# Tuning a minibinder against ferredoxin

The target is ferredoxin, possibly a single domain of it: MTSTTTQQQLFQYLEDRFSCAQACTACARACALRASLAASDGTAEEELVRRKGILCAEVCDATCRVLSEQGPADEAGVRVRLEWCRTVCLECAHAFDGQPGAEDGAKACRECAQSCTDLLASLA

The starting binder is: DSYSGYLRPIEELKKAAKNDPDLARRLIRLAKKIRFVLSRHSSPSAREFIREIEEIIEFLESIV

Predicted complex (target, then binder):
């Protein structure tokens, strides 16, 4: 019979993992959308928004797939991905700060970075 | 396959939830989140896992 402590640990891990996967999906969509609005004839700031948004969307999509498709036994690989994803999200949020129409993306990036931090803490 | 690592813990939680309505309600919410995330995938194994999750949701909803 599973103890109450083990039961709560199992629940919390699944909750953290799939909450992070959900945040990654939301962030990827927000970043891809904003990057698509910054096409070709923008300023240097708009070009940075486009480049960072594309990278962040791709990294978050990959992170979501890793979190949802790979089992708990791949902890070392998941940790590396979460650290990278968090870094990319925070850099993207900084590029989005103050840029027109990027407020939702910046918020999504910071929420995703926080979810990566929370999941990393539960792996420790 | 890869999803079996998640299914085993979920089945243990479902077993515990049979006598714990608060856990059952929390597990329903978690299972729906898992279903949402997995719905972004088109692989046969993801669809099979979704069907198992849906069966678990239906069971839990019947006892809360």
């Amino acid at each position: 019979m599973t103890s109450t402590t083990t039961q709560q640990q199992l629940f919390q891990y699944l909750e953290d993992r799939f909450s992070c996967a959900q945040a990654c999906t939301a962030c990827a969509r927000a970043c891809a959308l904003r990057a698509s609005l910054a096409a070709s004839d923008g300023t240097a700031e708009e070009e940075l928004v486009r480049r960072k948004g594309i990278l962040c969307a791709e990294v978050c999509d990959a992170t979501c797939r890793v979190l949802s498709e790979q089992g708990p036994a791949d902890e070392a690989g998941v940790r590396v991905r979460l650290e990278w994803c968090r870094t990319v999200c925070l850099e993207c949020a900084h590029a989005f700060d103050g840029q027109p129409g990027a407020e939702d993306g910046a918020k999504a990036c910071r929420e995703c970075a926080q979810s990566c931090t929370d999941l990393l803490a539960s792996l420790a | 396959d890869s999803y079996s690592g998640y299914l085993r813990p979920i089945e243990e939680l479902k077993k515990a939830a049979k006598n714990d309505p608060d856990l059952a309600r929390r597990l329903i919410r978690l299972a729906k989140k898992i279903r949402f995330v997995l719905s972004r995938h088109s692989s046969p194994s993801a669809r099979e896992f979704i069907r198992e999750i849906e069966e678990i949701i239906e069971f839990l909803e019947s006892i809360v």

Every structure and every verdict on binding here is computed, not measured.

## The binder's first helix and the interface edges

The first step changes the binder by putting alanine in place of Pro9. What follows is a predicted gain in binding. The proline rests on the target's Leu10, whereas the alanine meets Leu14, and the binder's Tyr6 now touches the target's Leu14 and Glu69 too. The binder's Ser2 loses its hydrogen bond to the backbone of that glutamate. Alanine suits a helix better than proline, which plausibly lets this one settle against the target. This becomes the working design.

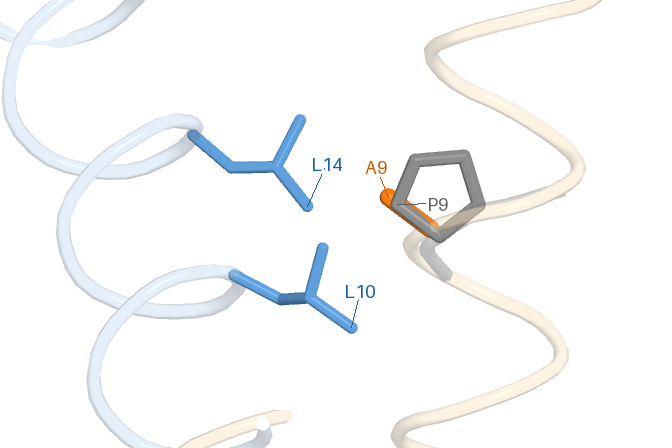
Alanine in place of Pro9 near the target's Leu10 and Leu14, with the old side chain gray, the new one orange and target residues blue. In every panel, a dashed line is a polar contact in that particular model; the discussion ignores those that don't recur across predictions.

Next come glutamates in place of Asp1 and Arg40. Against the working design, this variant is predicted to bind about the same. Position 1 has no lasting contact either way. Arg40 lies on the target's Thr25, close to the like charge of its Arg29, and glutamate turns that repulsion into a salt bridge. Exposed salt bridges often add little because water competes for both partners, which may apply here. Neither mutation is kept.

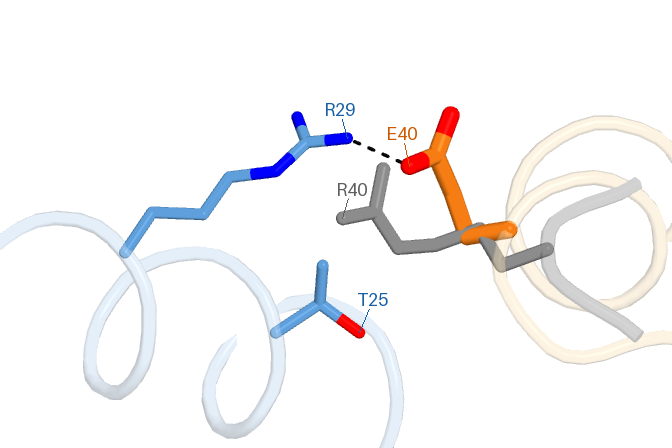
Glutamate in place of Arg40, with the target's Thr25 and Arg29.

With valines in place of Leu23 and Arg26, the binder is expected to associate about as readily as the working design. Both original residues touch the target's Phe11. Val26 still does, while the shorter Val23 falls out of reach. This edge of the Phe11 patch seems forgiving, but the working design stays as it is.

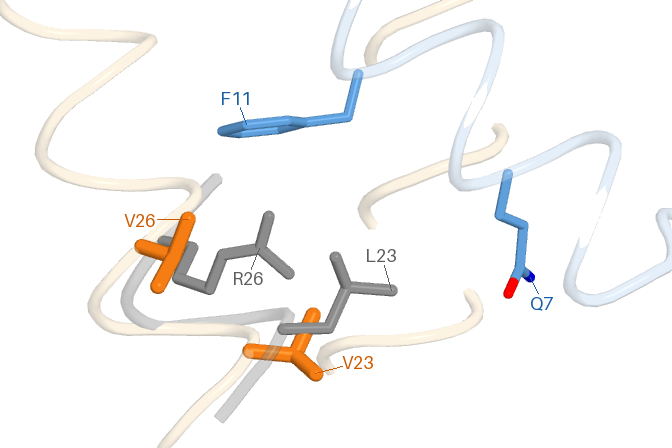
Valines in place of Leu23 and Arg26, with the target's Gln7 and Phe11.

## Around the target's Phe11, Leu14 and Phe18

For serine in place of Tyr6, we'd expect weaker binding than the working design's. The tyrosine nestles among the target's Tyr13, Leu14, Arg17, Phe18 and the stretch from Ser68 to Gln70, hydrogen bonding to Arg17 and the backbone of Leu67. Serine only grazes Leu14, Phe18 and Gln70. It probably leaves a hollow that a ring can fill, and Tyr6 stays.

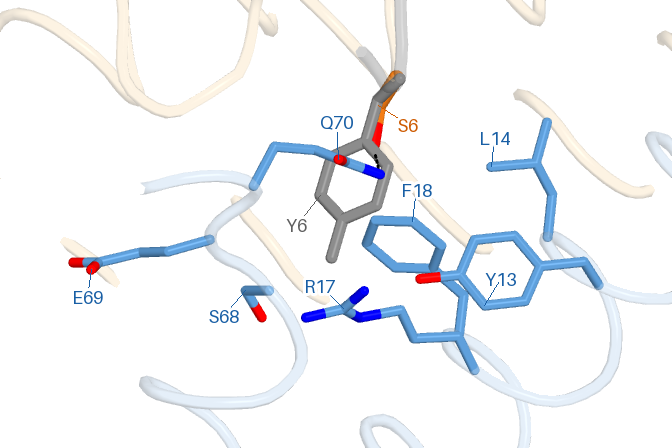
Serine in place of Tyr6 among the target's Tyr13, Leu14, Arg17, Phe18 and Ser68 to Gln70.

Carrying phenylalanines in place of Tyr6 and Leu30, the binder should attach with about equal firmness in the model. Phe6 keeps most of the tyrosine's packing without its hydrogen bonds. Phe30 retains the target's Phe11, Leu14 and Glu15 and adds Phe18. Alongside the serine result, this suggests that the ring at position 6 matters more than the hydroxyl, though the two mutations could be offsetting each other. Neither goes forward.

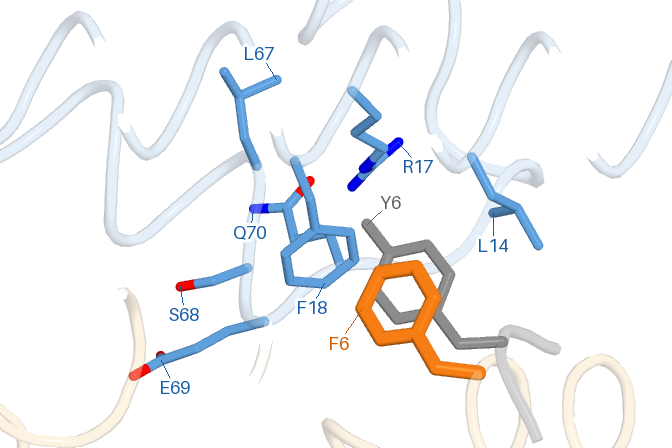
Phenylalanine in place of Tyr6, with the target's Leu14, Arg17, Phe18 and Leu67 to Gln70.

Now the binder takes glutamate in place of Asp1 and lysine in place of Arg26. The predicted result is no net effect. Glu1 merely brushes the target's Gln70, and Lys26 leans on its Phe11 as the arginine does. Since valine also manages that, the contact probably needs only some hydrocarbon surface. The working design is unchanged.

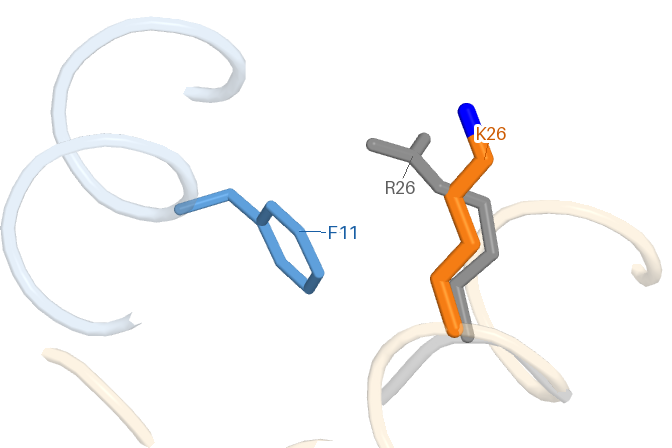
Lysine in place of Arg26 beside the target's Phe11.

What about lysine in place of Ile10? Compared with the working design, this variant is predicted to bind far more weakly, and no reliable bound arrangement emerges. The isoleucine hardly touches the target, just skimming Leu14, so direct contacts don't explain the loss. It may help hold the binder's helices together, a job that a charged side chain would do poorly. Ile10 is retained.

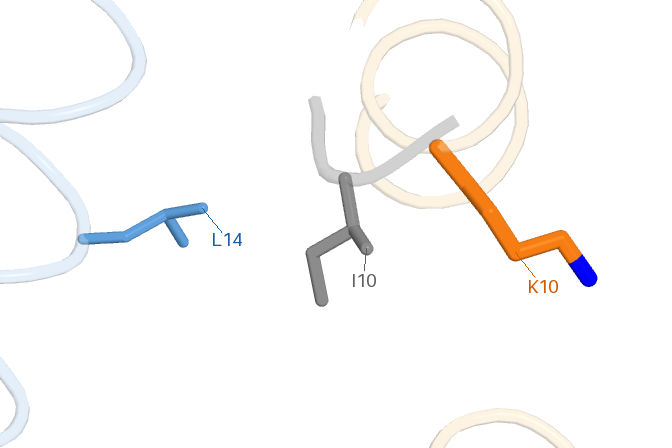
Lysine in place of Ile10, laid onto the earlier design's pose beside the target's Leu14.

## The second helix and neighboring positions

With tryptophan in place of Phe36 and tyrosine in place of Arg40, the binder is predicted to associate more readily than the working design. Phe36 reaches only the target's Gln22, while the larger tryptophan also covers Thr25 and Ala26. Tyr40 keeps Thr25, lies against Arg29, Asp61 and Cys64, and hydrogen bonds to Asp61. Charge relief brought no gain in the glutamate variant, so broader packing is the likelier reason. The credit can't be split between the mutations, and both enter the working design.

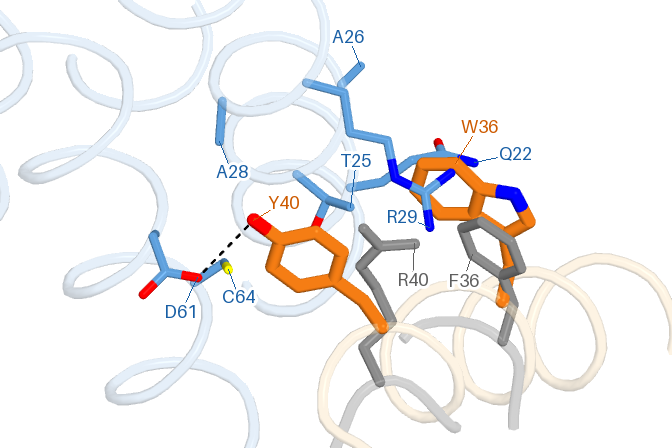
Tryptophan in place of Phe36 and tyrosine in place of Arg40, with the target's Gln22, Thr25, Ala26, Arg29, Asp61 and Cys64.

For leucine in place of Ile34, we'd expect binding to be much weaker than the working design's. Both isomers sit on the target's Phe18, so that contact doesn't account for the drop. The binder's first helix does rearrange its contacts, with Tyr6 losing the target's Tyr13, Ala9 trading Leu14 for Leu10, and Ala16 losing Gln7. Isoleucine's branching close to the backbone may help set how the helices fit together. It stays.

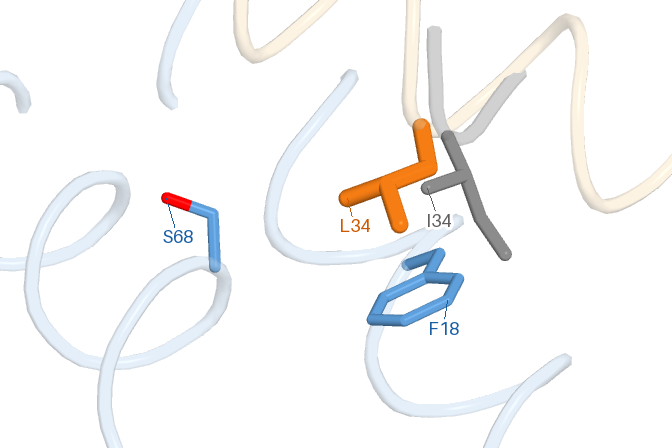
Leucine in place of Ile34, with the target's Phe18 and Ser68.

Given serine in place of Asp1 and phenylalanine in place of His41, the binder is modelled as attaching just as firmly. Ser1 makes only glancing contact with the target's Gln70. His41, in the loop after the second helix, touches the target's Cys64 and Arg65 and hydrogen bonds to Arg65 and Ser68. Phenylalanine meets the same residues through packing alone, apparently an even trade. Neither mutation is adopted.

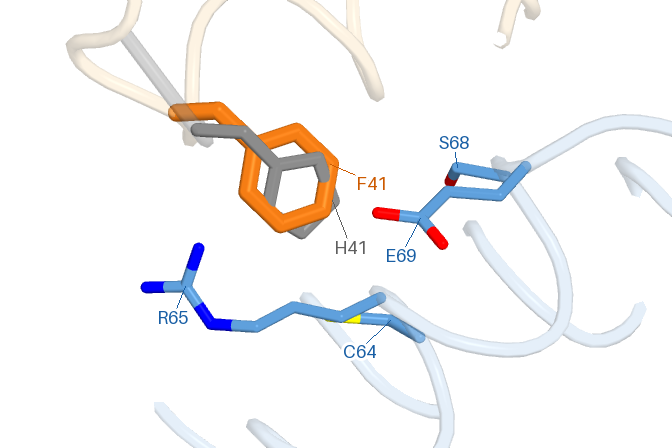
Phenylalanine in place of His41, with the target's Cys64, Arg65, Ser68 and Glu69.

The next step puts valine in place of Leu30. The predicted consequence is impaired binding. Leucine spans the target's Phe11, Leu14 and Glu15, but valine reaches only Phe11, and the binder's Tyr6 also loses Leu14. As phenylalanine appears tolerated here, the likely problem is too little reach across this largely hydrophobic patch. Leu30 remains.

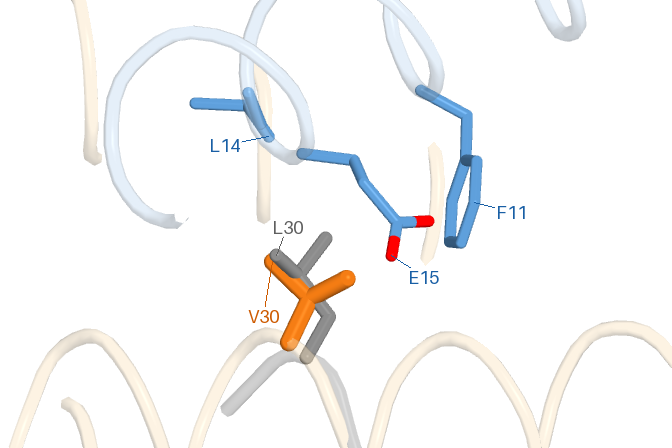
Valine in place of Leu30, with the target's Phe11, Leu14 and Glu15.

Then come tryptophan in place of Ile10 and tyrosine in place of Arg26. Set against the working design, the variant is predicted to bind far more weakly. There is no trustworthy model of the complex, so new contacts can't be read. Position 26 has accepted valine and lysine while position 10 has already proved sensitive, so suspicion falls on the bulky tryptophan, though tyrosine isn't cleared. Both are dropped.

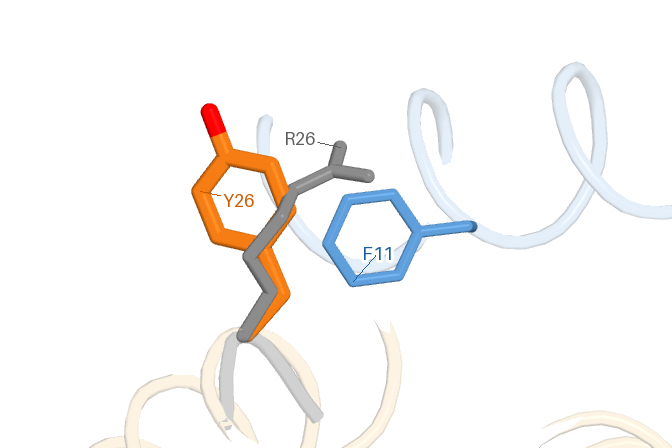
Tyrosine in place of Arg26 near the target's Phe11.

With tyrosine in place of Glu12 and isoleucine in place of Leu30, the binder is expected to associate as readily as the working design. Tyr12 exchanges a hydrogen bond to the target's Thr2 for packing on its Thr6 and Leu10. Unlike valine, Ile30 still spans the target's Phe11, Leu14 and Glu15, which fits the idea that reach matters. The salt bridge to Glu15 passes from the binder's Lys33 to its Arg26. Nothing is carried forward.

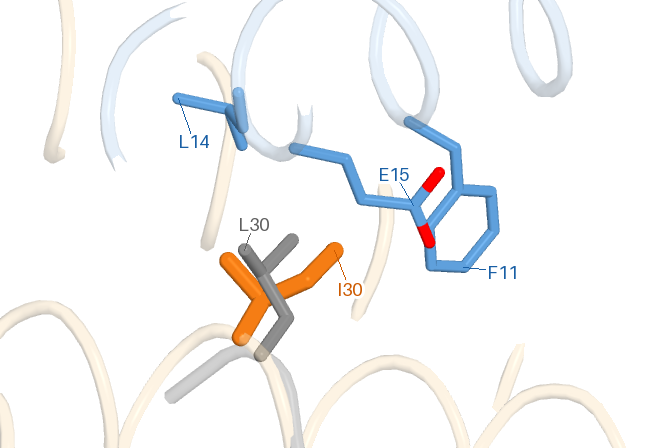
Isoleucine in place of Leu30, with the target's Phe11, Leu14 and Glu15.

For phenylalanine in place of His41, this time alone, we'd expect binding on par with the working design's. Again the ring lies against the target's Cys64, Arg65 and Ser68 without histidine's hydrogen bonds. Those bonds therefore look replaceable, and the earlier Ser1 was probably not masking anything. His41 stays.

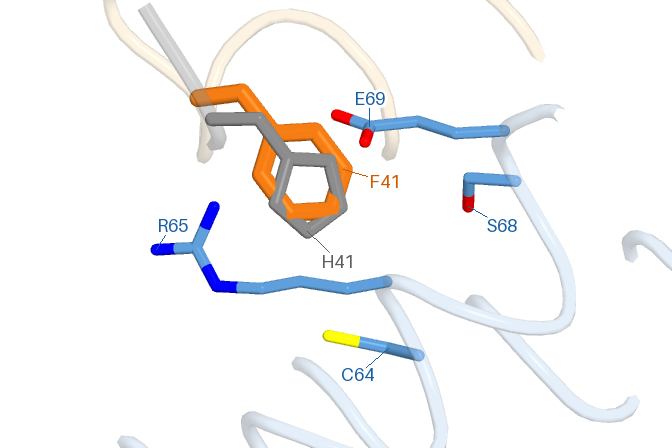
Phenylalanine in place of His41 on its own, beside the target's Cys64, Arg65, Ser68 and Glu69.

Carrying lysine in place of Leu13 and isoleucine in place of Leu30, the binder is predicted to attach much less firmly. Leu13 sits against the target's Gln7, Leu10 and Phe11, and lysine gives up Leu10. The whole binder shifts, pulling its Tyr6 away from the target's Tyr13 and Arg17. Ile30 keeps its usual partners and seemed harmless before, so the likelier cause is a charge placed against a greasy surface. The pair is discarded.

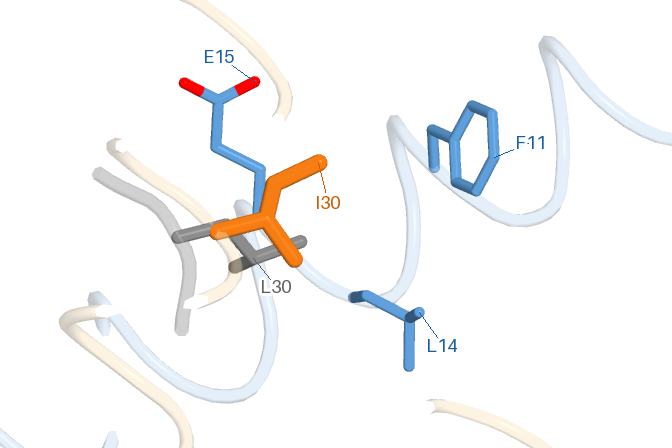
Isoleucine in place of Leu30 in the Lys13 variant, with the target's Phe11, Leu14 and Glu15.

## The binder's N-terminal end and the far end of its second helix

Here the binder receives tyrosine in place of Gly5 and histidine in place of Tyr6. What follows is a predicted improvement in binding. Glycine has no stable contact, whereas Tyr5 lies on the target's Tyr13, Gly71 and Pro72. His6 keeps a ring against Leu14 and Phe18 and, although it gives up Arg17, hydrogen bonds to Tyr13 and the backbone of Ser68 and Gln70.

The binder's Tyr3 also gains hydrogen bonds to the target's Glu69, while its Tyr40 lets go of Asp61 and Cys64. A fuller grip on this target loop may explain the gain, but neither mutation is tested alone. Both join the working design.

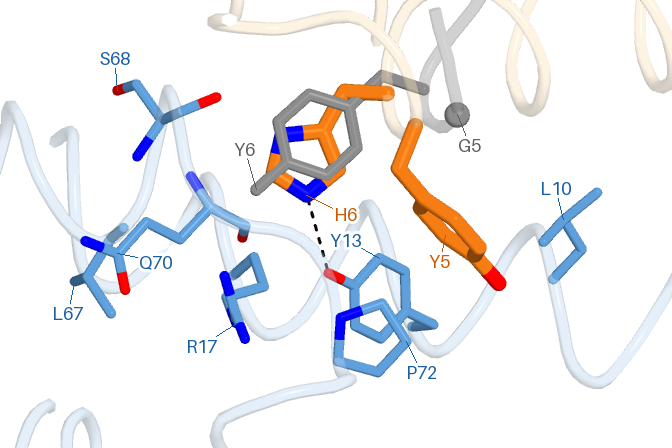
Tyrosine in place of Gly5 and histidine in place of Tyr6, with the target's Tyr13, Arg17, Ser68, Gln70 and Pro72.

Next are aspartate in place of Tyr5 and arginine in place of Leu38. Relative to the working design, the variant is predicted to bind far more weakly. Asp5 hydrogen bonds to the target's Gln70 but abandons Tyr13, Gly71 and Pro72. Arg38 reaches the backbone of the target's Ser68, which leucine only skims, and the binder's Tyr3 loses its hydrogen bonds to Glu69. The new polar contacts seem poor compensation, though either mutation could be responsible. Neither is kept.

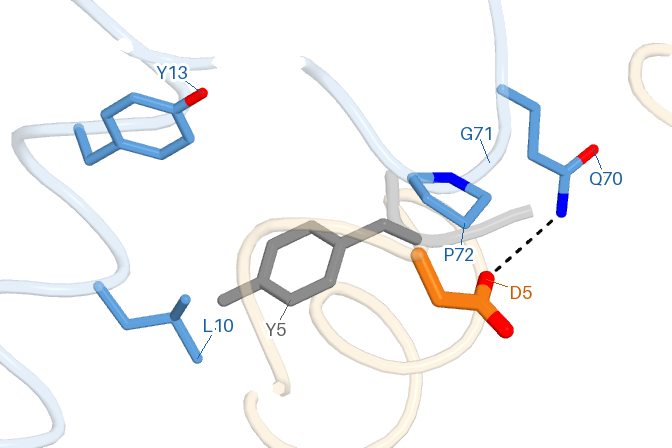
Aspartate in place of Tyr5, with the target's Tyr13, Gln70, Gly71 and Pro72.

With phenylalanine in place of Ile10 and histidine in place of Trp36, the binder is expected to associate less readily than the working design. Phe10 makes fuller contact with the target's Leu14, but His36 scarcely reaches Gln22 and loses Thr25 and Ala26. The smaller ring at 36 is a plausible cause, as is another disturbance at position 10. Ile10 and Trp36 stay.

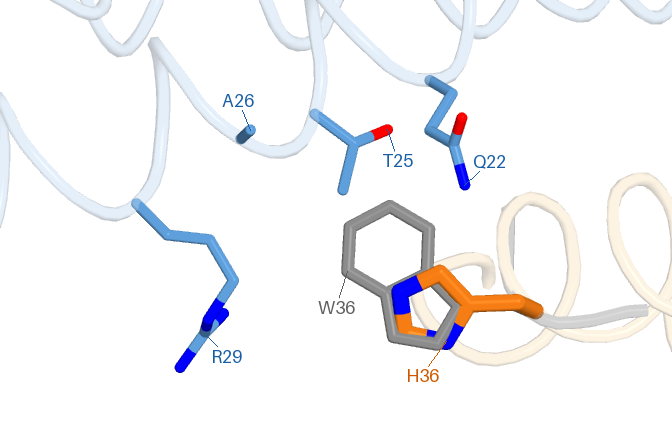
Histidine in place of Trp36, with the target's Gln22, Thr25, Ala26 and Arg29.

For phenylalanine in place of Tyr3, we'd expect binding to match the working design's. The ring still rests on the target's Ser68 and Glu69, and the backbone-to-backbone hydrogen bond with Glu69 survives. The hydroxyl's bond to that residue disappears and seems dispensable. The mutation is not adopted.

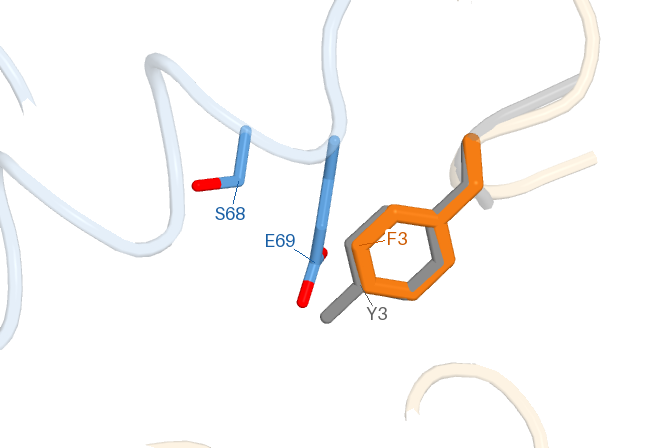
Phenylalanine in place of Tyr3, with the target's Ser68 and Glu69.

## What ferredoxin wants from a binder

The best design carries Tyr5, His6, Ala9, Trp36 and Tyr40. It has a confidently modelled interface and is predicted to bind far better than the starting binder.

Its sequence is: DSYSYHLRAIEELKKAAKNDPDLARRLIRLAKKIRWVLSYHSSPSAREFIREIEEIIEFLESIV

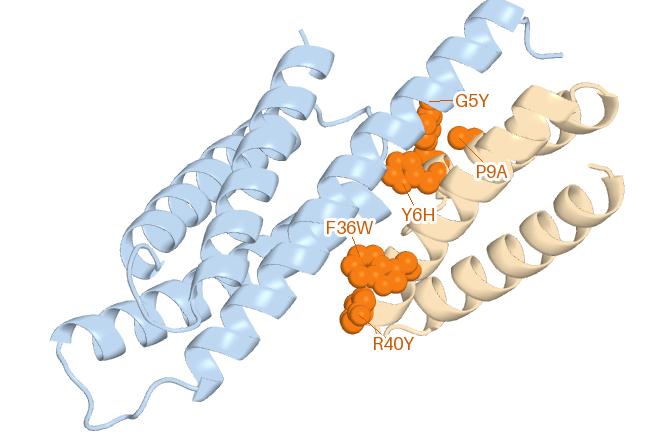
The whole final complex, with the target pale blue, the binder pale orange and the side chains that differ from the start as orange spheres.

The predictions favor a hydrophobic center over the target's Leu10, Phe11, Leu14 and Phe18. On the binder, that means alanine rather than proline at 9, leucine at 13, at least leucine's reach at 30, and isoleucine at 34. Isoleucine is also preferred at 10, despite its slight contact.

On either side, they favor rings. Binder positions 3, 5 and 6 cover the target's Tyr13 and Ser68 to Pro72, while large aromatics at 36 and 40 cover its helix from Gln22 to Arg29. Positions 1, 12, 23, 26 and 41 look more permissive, and the individual salt bridges and side-chain hydrogen bonds tested seem to count for less than packing.

The predictions argue against small side chains at 6 or 30, leucine at 34 and a charge at 10. Less certainly, because these come from paired mutations, they also disfavor lysine at 13, bulky rings at 10, histidine at 36, and aspartate at 5 together with arginine at 38.